Engineer: How does a helix hold on to a surface that mixes acidic side chains, exposed backbone and aromatic rings, when every polar group it covers must give up water? That is the problem posed by this site on a Knr4/Smi1-like domain-containing protein.

The target sequence is: MINELNTLIEKNINDGAEINIGQPVSFQTIEKAEILLGVRFPKSYILFLEKFGTIEIDGRSFAGLEPEQVNITGDVVSYTKYLRVDEGLPDQYIALDFQNGDYILCIDTSKFNDLQEAPLVLIDPVTKESSLVSGSFMDYLIDYLKG

The starting binder, an 84-residue miniprotein, is: NREELLRKMREAEKQFERMMRELMEELRRVINGSPFFAAAGGDDDDDGEDEERRMRRIMFQMNQLRARYRRRMASLLRKLAALQ

The two are predicted to dock like this:
């Protein structure tokens, strides 16, 4: 939920965290990103992009979008496409972060539920085995900010 | 306040420069005779692909770092402008 996320962001900043938020992204830009990746984005990730665009928390960045530009350095489209080519990431995944080269944090768009959400998984870049870490992007980000 | 924002901008620049230097050193090690490739009596295609992949990954990480730095500075500049 966006309101809970905003509250947690403010709390973390007051506690000394360095949080950098991008800018809101239009529905049209998000739709172009979906077309370029060949996947549908889950509801909570779309909401995140529309309100924040990108977020970095204490040096850790989760891939997102910037206003009116797609497939630029640092956005989720270029990031996912790079990992598809160089790490063999299967096409159903949206790549959010590559934890120092250990595991790829992804949204698994092959497993949408009735709430228009898709789970977050960690993908082993060598074996391609997946491990479930959250039921949605919003839940993951909220849990991440709770510590 | 303005002084805190300026301090954060200086800190961001220093952190960026340090992290970029670390990546450039890692890139130099891959180029200048990585031990992974120096004793390769095996398949030249596999060795070349692994070295090229590692170089592309480091360059990708450098580009990601540049993008993060630009966004962080843009955010700080927007906050600084709002104080005026």
């Amino acid at each position: 939920m966006i309101n809970e996320l905003n509250t947690l962001i403010e709390k973390n900043i007051n506690d000394g965290a360095e949080i950098n938020i991008g800018q809101p992204v239009s529905f049209q830009t998000i739709e172009k990103a979906e077309i370029l990746l060949g996947v549908r984005f889950p509801k909570s990730y779309i909401l995140f992009l529309e309100k924040f665009g990108t977020i970095e928390i204490d040096g850790r960045s989760f891939a997102g979008l910037e206003p009116e530009q797609v497939n630029i350095t640092g956005d989720v489209v270029s990031y996912t496409k790079y990992l598809r080519v160089d790490e063999g990431l299967p096409d159903q995944y949206i790549a959010l972060d590559f934890q120092n080269g250990d595991y790829i944090l992804c949204i698994d768009t092959s497993k949408f539920n009735d709430l228009q959400e898709a789970p977050l998984v960690l993908i082993d870049p060598v074996t391609k085995e997946s491990s479930l870490v959250s039921g949605s992007f919003m839940d993951y980000l909220i849990d991440y900010l709770k510590g | 306040n303005r002084e805190e924002l300026l301090r954060k901008m200086r800190e961001a620049e220093k952190q960026f420069e340090r992290m970029m230097r670390e990546l450039m050193e890692e890139l130099r090690r891959v180029i200048n005779g990585s031990p992974f490739f120096a004793a390769a009596g095996g398949d030249d295609d596999d060795d070349g692909e692994d070295e090229e992949r590692r170089m592309r990954r480091i360059m990708f990480q450098m580009n990601q770092l540049r993008a993060r730095y630009r966004r962080r500075m843009a955010s700080l500049l927007r906050k600084l402008a709002a104080l005026q």

Analyst: All the structures and binding outcomes here come from a model, and none is a measurement. The binder starts with its third helix against the target. Its Arg56, Arg68 and Arg71 pair with the target's Asp86, Glu56 and Glu66, respectively, while its Phe60 rests against the target's Tyr79 and Tyr82.

Engineer: Would the binder edit R57F disrupt predicted binding?

Analyst: Yes, severely, and the starting design stays. Arg57 in the third helix lies against the target's Phe98. Another ring might seem a natural partner, but the model can no longer place the binder reliably, and the contacts don't say why.

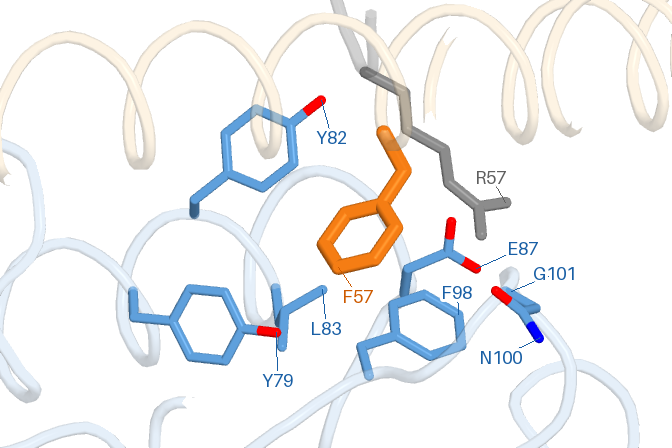
R57F near the target's Tyr82, Glu87 and Phe98, with the old side chain gray, the new one orange and target residues blue. The close-ups each come from a single predicted structure, whose polar contacts are dashed; only those that persist from model to model count as bonds in the text.

Engineer: Imagine a design that differs only by N32A. How would it compare?

Analyst: Its predicted affinity is roughly unchanged, so the edit is not kept. Position 32 is in the first helix, and neither asparagine nor alanine there engages the target consistently.

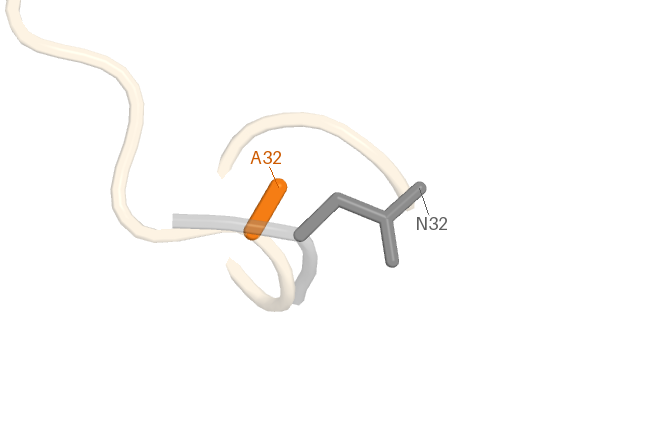
N32A, with no target residue close enough to draw.

Engineer: Does N63F with R78Q make a better binder?

Analyst: No, a much poorer one is predicted, and we drop it. In the third helix, Asn63 touches the target's Thr73 and Arg78 touches its Gln23. The variant has no dependable bound arrangement. Added bulk at 63 or lost reach and charge at 78 could be responsible.

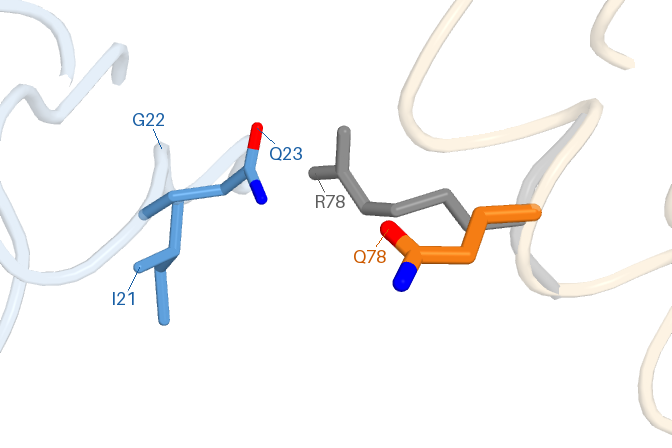
R78Q laid onto the earlier pose, beside the target's Ile21, Gly22 and Gln23.

Engineer: Is weaker binding predicted with R53K and M62Q?

Analyst: No, better binding is predicted, and this becomes the best design so far. Both sit in the third helix. Arg53 only grazes the target's Asp86, whereas Lys53 forms a salt bridge with its Glu87. Position 62 stays clear of the target, and the binder's Arg70 gains a hydrogen bond to the backbone of the target's Thr73. These polar contacts plausibly help, though neither edit is tested alone.

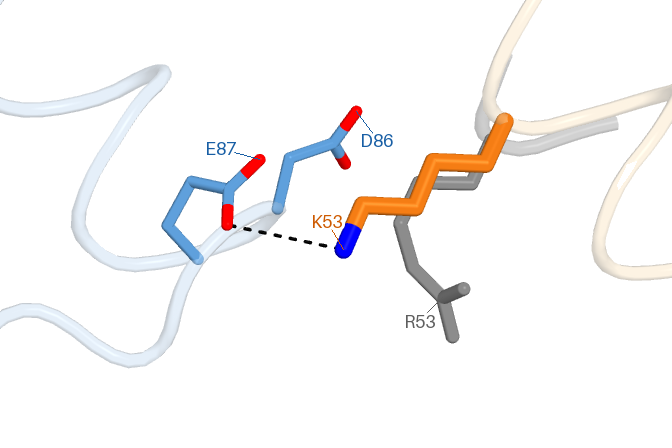
R53K beside the target's Asp86 and Glu87.

Engineer: Which way does predicted affinity move with S75M?

Analyst: It stays about level, so serine remains. Ser75, late in the third helix, just brushes the target's strand residues Asn20 and Ile21. Methionine settles against Asn20, but that contact from a flexible chain apparently adds little.

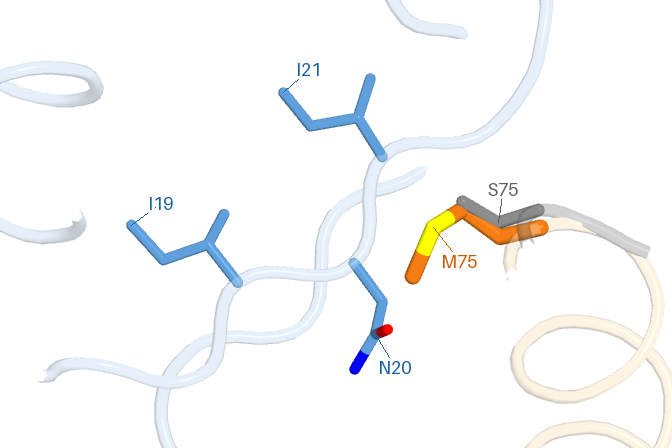
S75M beside the target's Ile19, Asn20 and Ile21.

Engineer: Would R7E, R57M, R71L and A74Q together disrupt binding?

Analyst: Yes, predicted binding falls sharply, and none is kept. The binder's Arg57, which in the best design so far pairs with the target's Glu87, becomes a methionine against Phe98. Leu71 gives up arginine's contacts with the target's Thr54 and Glu66 and meets Asn20, as Ser75 now does too. Binder positions 7 and 74 stay off the target. The lost salt bridges are the likely cost, and the design also sheds positive charge against an acidic partner.

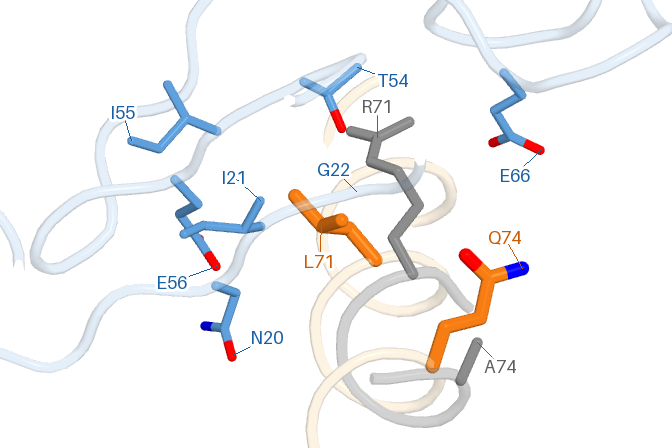
R71L and A74Q near the target's Asn20, Thr54, Glu56 and Glu66.

Engineer: Suppose the only difference is S75F. How does that compare?

Analyst: Predicted affinity is higher, making this the best design so far. Phenylalanine lies against both Asn20 and Ile21 of the target, and the binder's Arg71 gains a hydrogen bond to the backbone of the target's Gly74. A broad, rigid ring probably covers this strand better than serine or methionine can.

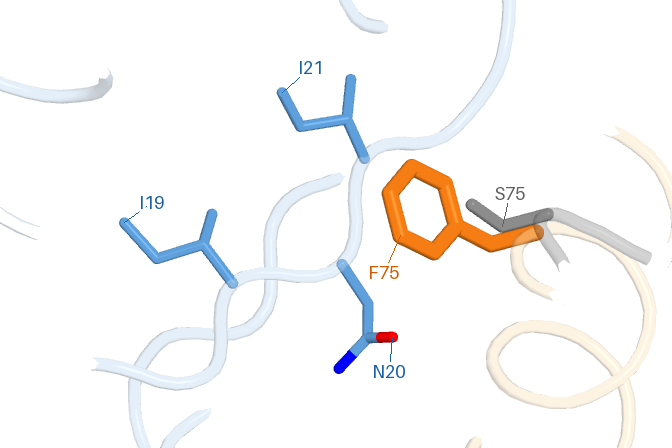
S75F beside the target's Ile19, Asn20 and Ile21.

Engineer: Is a design with F60L and R70Y a better binder?

Analyst: No, it is predicted to be far poorer and is set aside. Phe60 sits against the target's Tyr79 and Tyr82, while Arg70 pairs with its Glu66 and bonds to the Thr73 backbone. Leucine lacks the aromatic face and tyrosine lacks the charge. Either loss might explain why no trustworthy complex emerges.

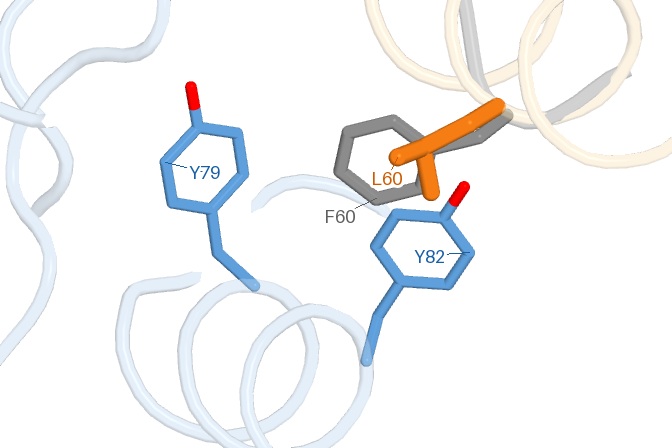
F60L laid onto the earlier pose, beside the target's Tyr79 and Tyr82.

Engineer: Should we expect Q61M with R71F to bind less well?

Analyst: Yes, weaker binding is predicted, so neither is kept. Binder position 61 makes no lasting contact either way. Phe71 spreads over the target's Asn20, Ile21, Gly22 and Thr54, but loses the Glu66 salt bridge and the Gly74 hydrogen bond. The binder's Arg68 also lets go of the target's Glu56 and Gly59, and its Arg72 leaves Asn20. The ring's coverage seems not to repay those losses.

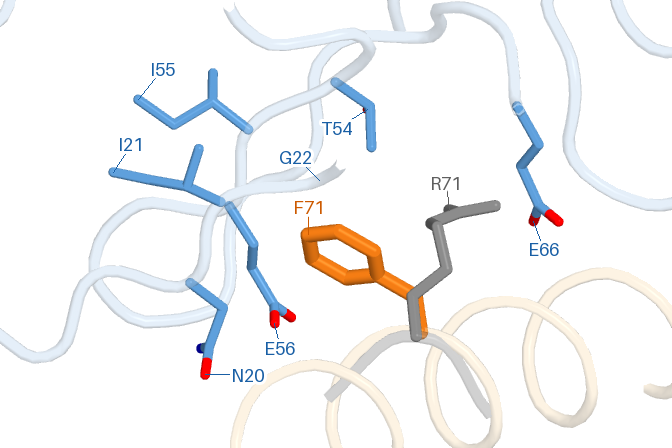
R71F among the target's Asn20, Ile21, Gly22, Thr54 and Glu66.

Engineer: Where does predicted affinity go with R57F and R71F?

Analyst: Downward, and the pair is discarded. Phe57 rests against the target's Phe98, and Phe71 again covers Asn20 through Gly22 and Thr54. The salt bridges to the target's Glu87 and Glu66 are gone, probably leaving those carboxylates less well compensated.

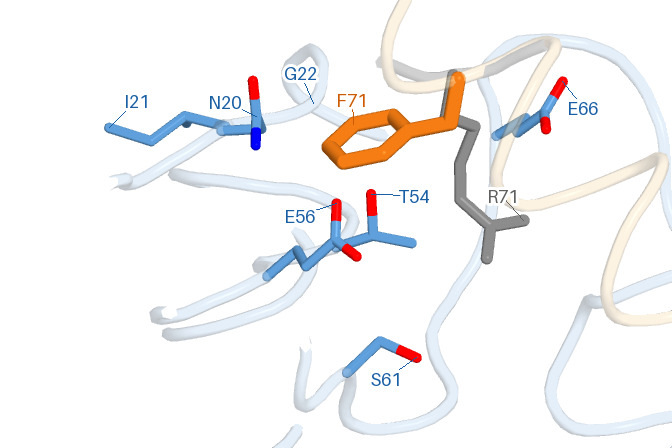
R71F near the target's Asn20, Ile21, Thr54 and Glu66.

Engineer: Would E51V with R71F disrupt binding?

Analyst: Yes, heavily in the model, so we leave both out. Position 51 in the third helix stays away from the target, but the binder shifts, and Phe71 lands by the target's Thr73, Gly74 and Tyr79. Besides the Glu66 pairing, the binder loses the salt bridges from Lys53 to Glu87 and from Arg68 to Glu56. Valine is a poor helix former, which might contribute.

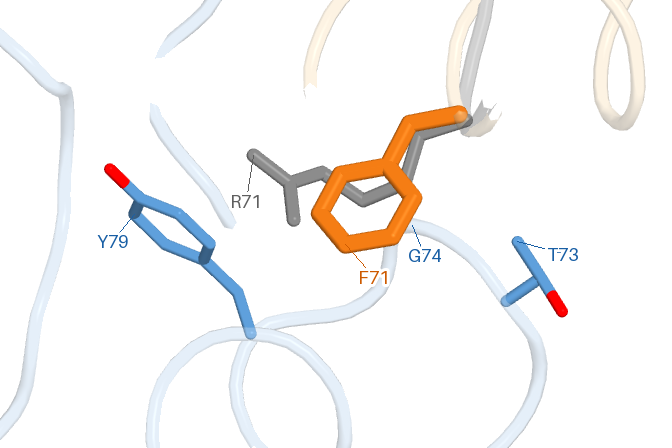
R71F near the target's Thr73, Gly74 and Tyr79, with the old binder laid onto the new pose.

Engineer: Imagine R71L alone. How would it compare with the best design so far?

Analyst: Predicted affinity is much lower, and arginine stays. Leucine touches the target's Asn20 and Thr54, but can neither pair with Glu66 nor donate a hydrogen bond to Gly74, and the binder slides out of position. This single edit suggests that Arg71's charged tip helps hold the helix in place.

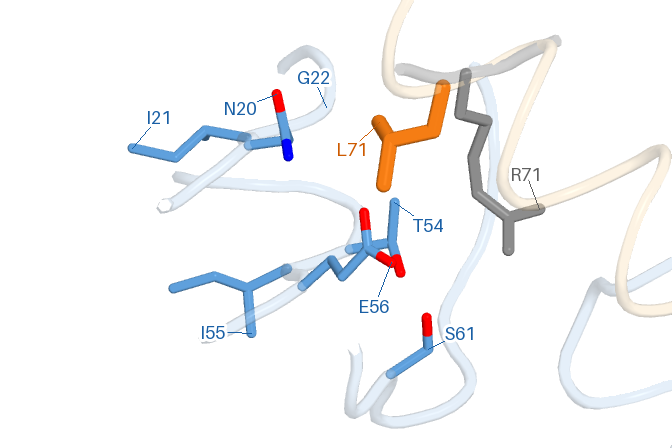
R71L near the target's Asn20, Thr54 and Glu56.

Engineer: Does R56K give a better binder?

Analyst: No, the two are predicted to be on par, and Arg56 is retained. Lysine at this third-helix position keeps the salt bridge with the target's Asp86, so either positive group seems to serve.

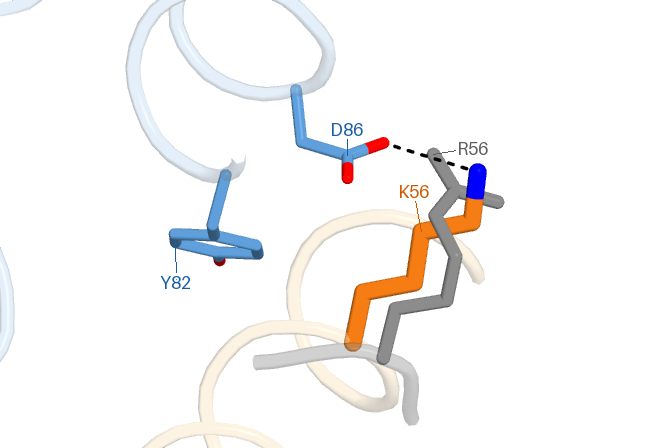
R56K beside the target's Tyr82 and Asp86.

Engineer: Would K8R, Q15E, R57F and Q61M be expected to give weaker binding?

Analyst: No, stronger binding is predicted, and all four enter the best design so far. In the first helix, Arg8 makes a hydrogen bond to the target's Asn20 that lysine does not. Phe57 trades the Glu87 salt bridge for contact with the target's Phe98, while Glu15 and Met61 stay off the target. The binder's Arg68 and Arg72 now lie against the target's Glu56, although Arg68 loses its salt bridge there and its contact with Ser61, and Arg71 loses its bond to Gly74. No one edit can take the credit. Since R57F fares badly in the starting design, its effect appears to depend on the surrounding sequence.

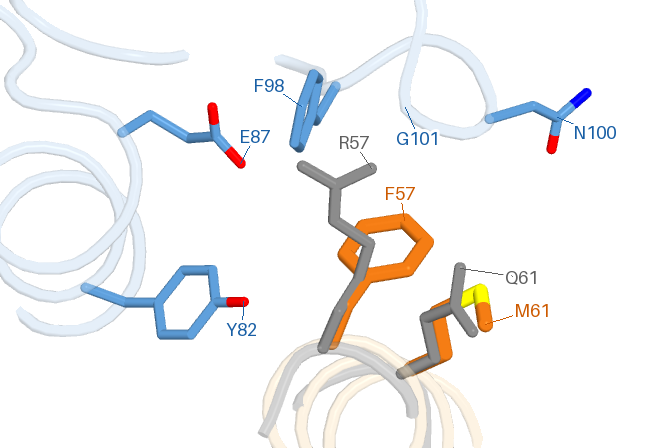
R57F and Q61M near the target's Tyr82, Glu87 and Phe98.

Engineer: Which direction does predicted affinity take with R8Y?

Analyst: Steeply downward, so Arg8 stays. With tyrosine replacing the arginine that bonds to the target's Asn20, the binder's placement becomes uncertain. Earlier designs manage with lysine and no such bond, so the missing positive charge or the ring's bulk may matter as well.

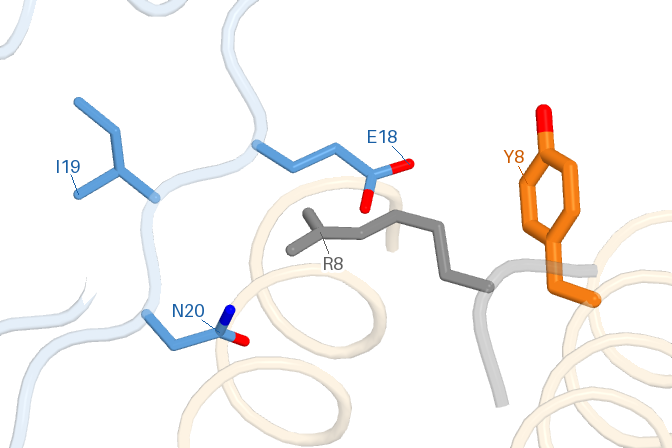
R8Y laid onto the earlier pose, near the target's Glu18, Ile19 and Asn20.

Engineer: Would R70Y, R72S, F75M and R78H disrupt binding?

Analyst: Yes, the predicted loss is large, and all are dropped. Arg70 and Arg72 pair with the target's Glu66 and Glu56, Phe75 covers its Asn20 and Ile21, and Arg78 hydrogen-bonds to Gln23 and the Ile21 backbone. The replacements strip charge and reach from this end of the helix, and the model finds no convincing fit. The blame can't be divided among them.

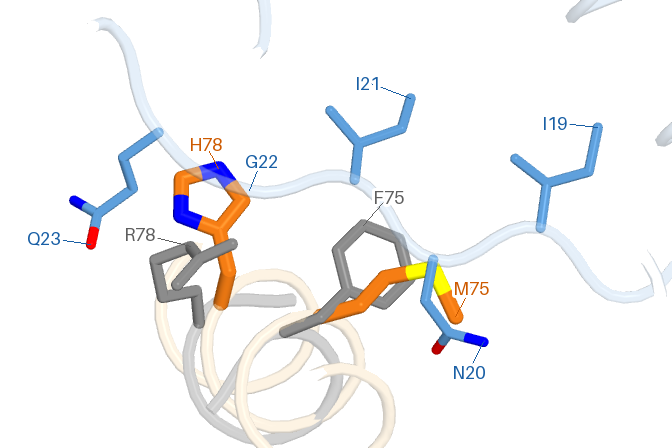
F75M and R78H laid onto the earlier pose, beside the target's Asn20, Ile21 and Gln23.

Engineer: Picture a version with E11D, F57L, N63P and R70Q. How does it compare?

Analyst: Its predicted affinity is far lower, and it is not kept. The binder's Glu11 has no stable target contact, but Phe57 meets the target's Phe98, Asn63 its Thr73, and Arg70 its Glu66 and the Thr73 backbone. The variant has no reliable placement. Proline in mid-helix is a natural suspect because it breaks backbone hydrogen bonding, though the lost ring and charge could also count.

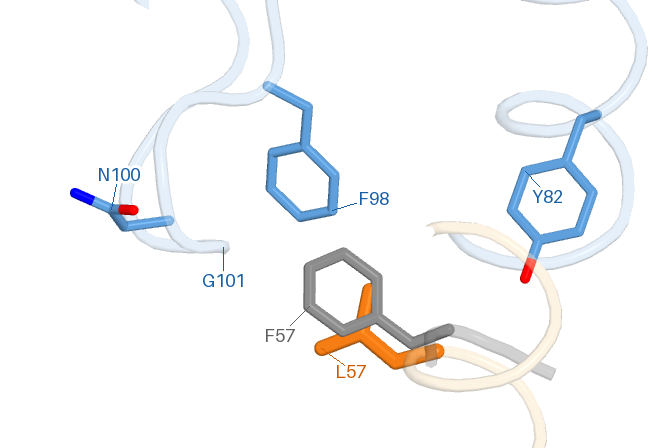
F57L near the target's Tyr82 and Phe98.

Engineer: Is the design with R71L and R78Q a better binder?

Analyst: No, it is predicted to be much poorer, and both arginines stay. Leucine cannot keep Arg71's salt bridge to the target's Glu66, and the shorter glutamine may miss Arg78's hydrogen bonds to Ile21 and Gln23. How it would dock is unresolved. R71L is damaging by itself in an earlier design, so the cost of R78Q remains unclear.

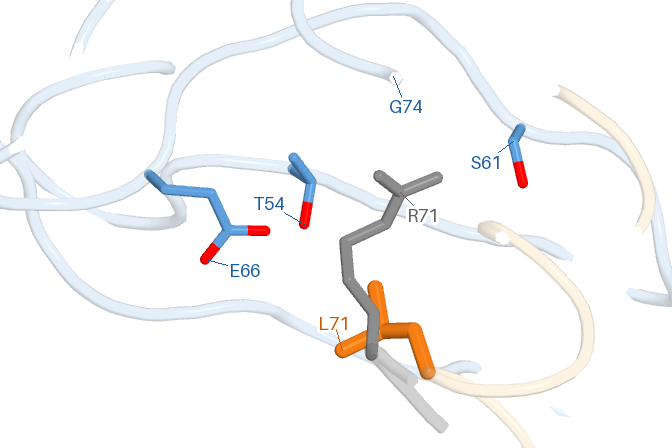
R71L near the target's Thr54, Ser61, Glu66 and Gly74.

Engineer: Should N63E be expected to bind less well?

Analyst: No, comparable binding is expected, and Asn63 remains. Glutamate lies against the target's Thr73 as asparagine does, which suggests that this contact tolerates a negative charge.

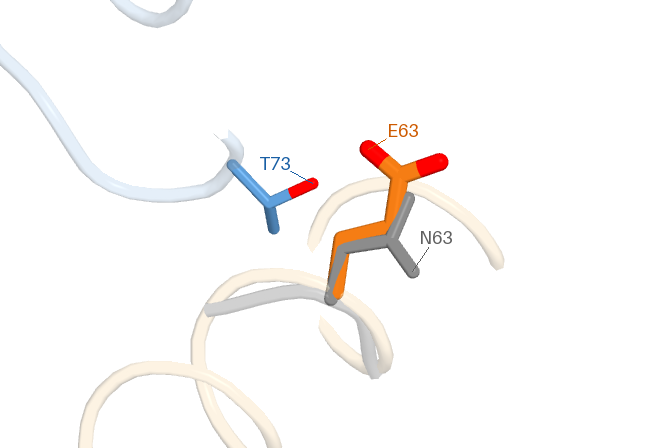
N63E beside the target's Thr73.

Engineer: Which design comes out best overall?

Analyst: The one carrying K8R, Q15E, R53K, R57F, Q61M, M62Q and S75F. It is predicted to bind far better than the starting design, with a confidently modelled interface.

Its sequence is: NREELLRRMREAEKEFERMMRELMEELRRVINGSPFFAAAGGDDDDDGEDEEKRMRFIMFMQNQLRARYRRRMAFLLRKLAALQ

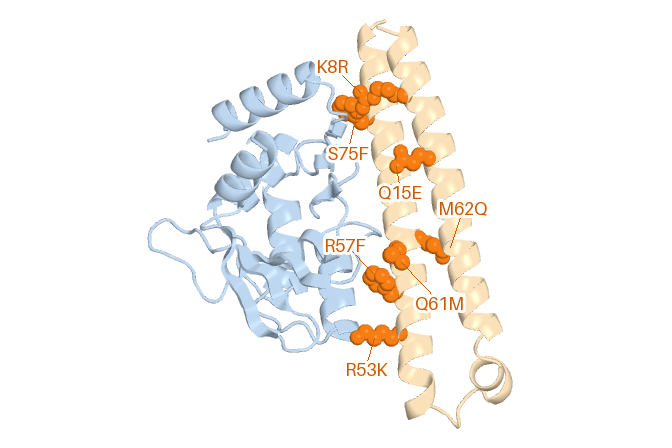
The final complex, with the target pale blue, the binder pale orange and side chains that differ from the start as orange spheres.

Engineer: So what does this target want from a binder?

Analyst: The predictions favor a helix that presents positive side chains to the target's acids. The clearest case is the binder's Arg71, against the target's Thr54 and Glu66. Lys53 meets Glu87, either arginine or lysine at 56 meets Asp86, Arg70 meets Glu66, and Arg72 meets Glu56. Arginines also supply hydrogen bonds, from binder position 8 to Asn20, 68 to the Gly59 backbone, 70 to the Thr73 backbone, and 78 to Gln23 and the Ile21 backbone.

They also favor rings in particular places, most directly Phe75 over the target's Asn20 and Ile21. Phe60 rests against its Tyr79 and Tyr82, and Phe57 against its Phe98, though that ring is accepted only alongside other changes. Between these patches, the binder's Gln64 touches Tyr79, while Ala67 and either asparagine or glutamate at 63 touch Thr73.

The predictions argue against leucine or phenylalanine at binder position 71 and tyrosine at 8. Replacing Phe60, Arg70, Arg72 or Arg78, or putting phenylalanine or proline at 63, also looks risky, though that evidence comes only from combined edits.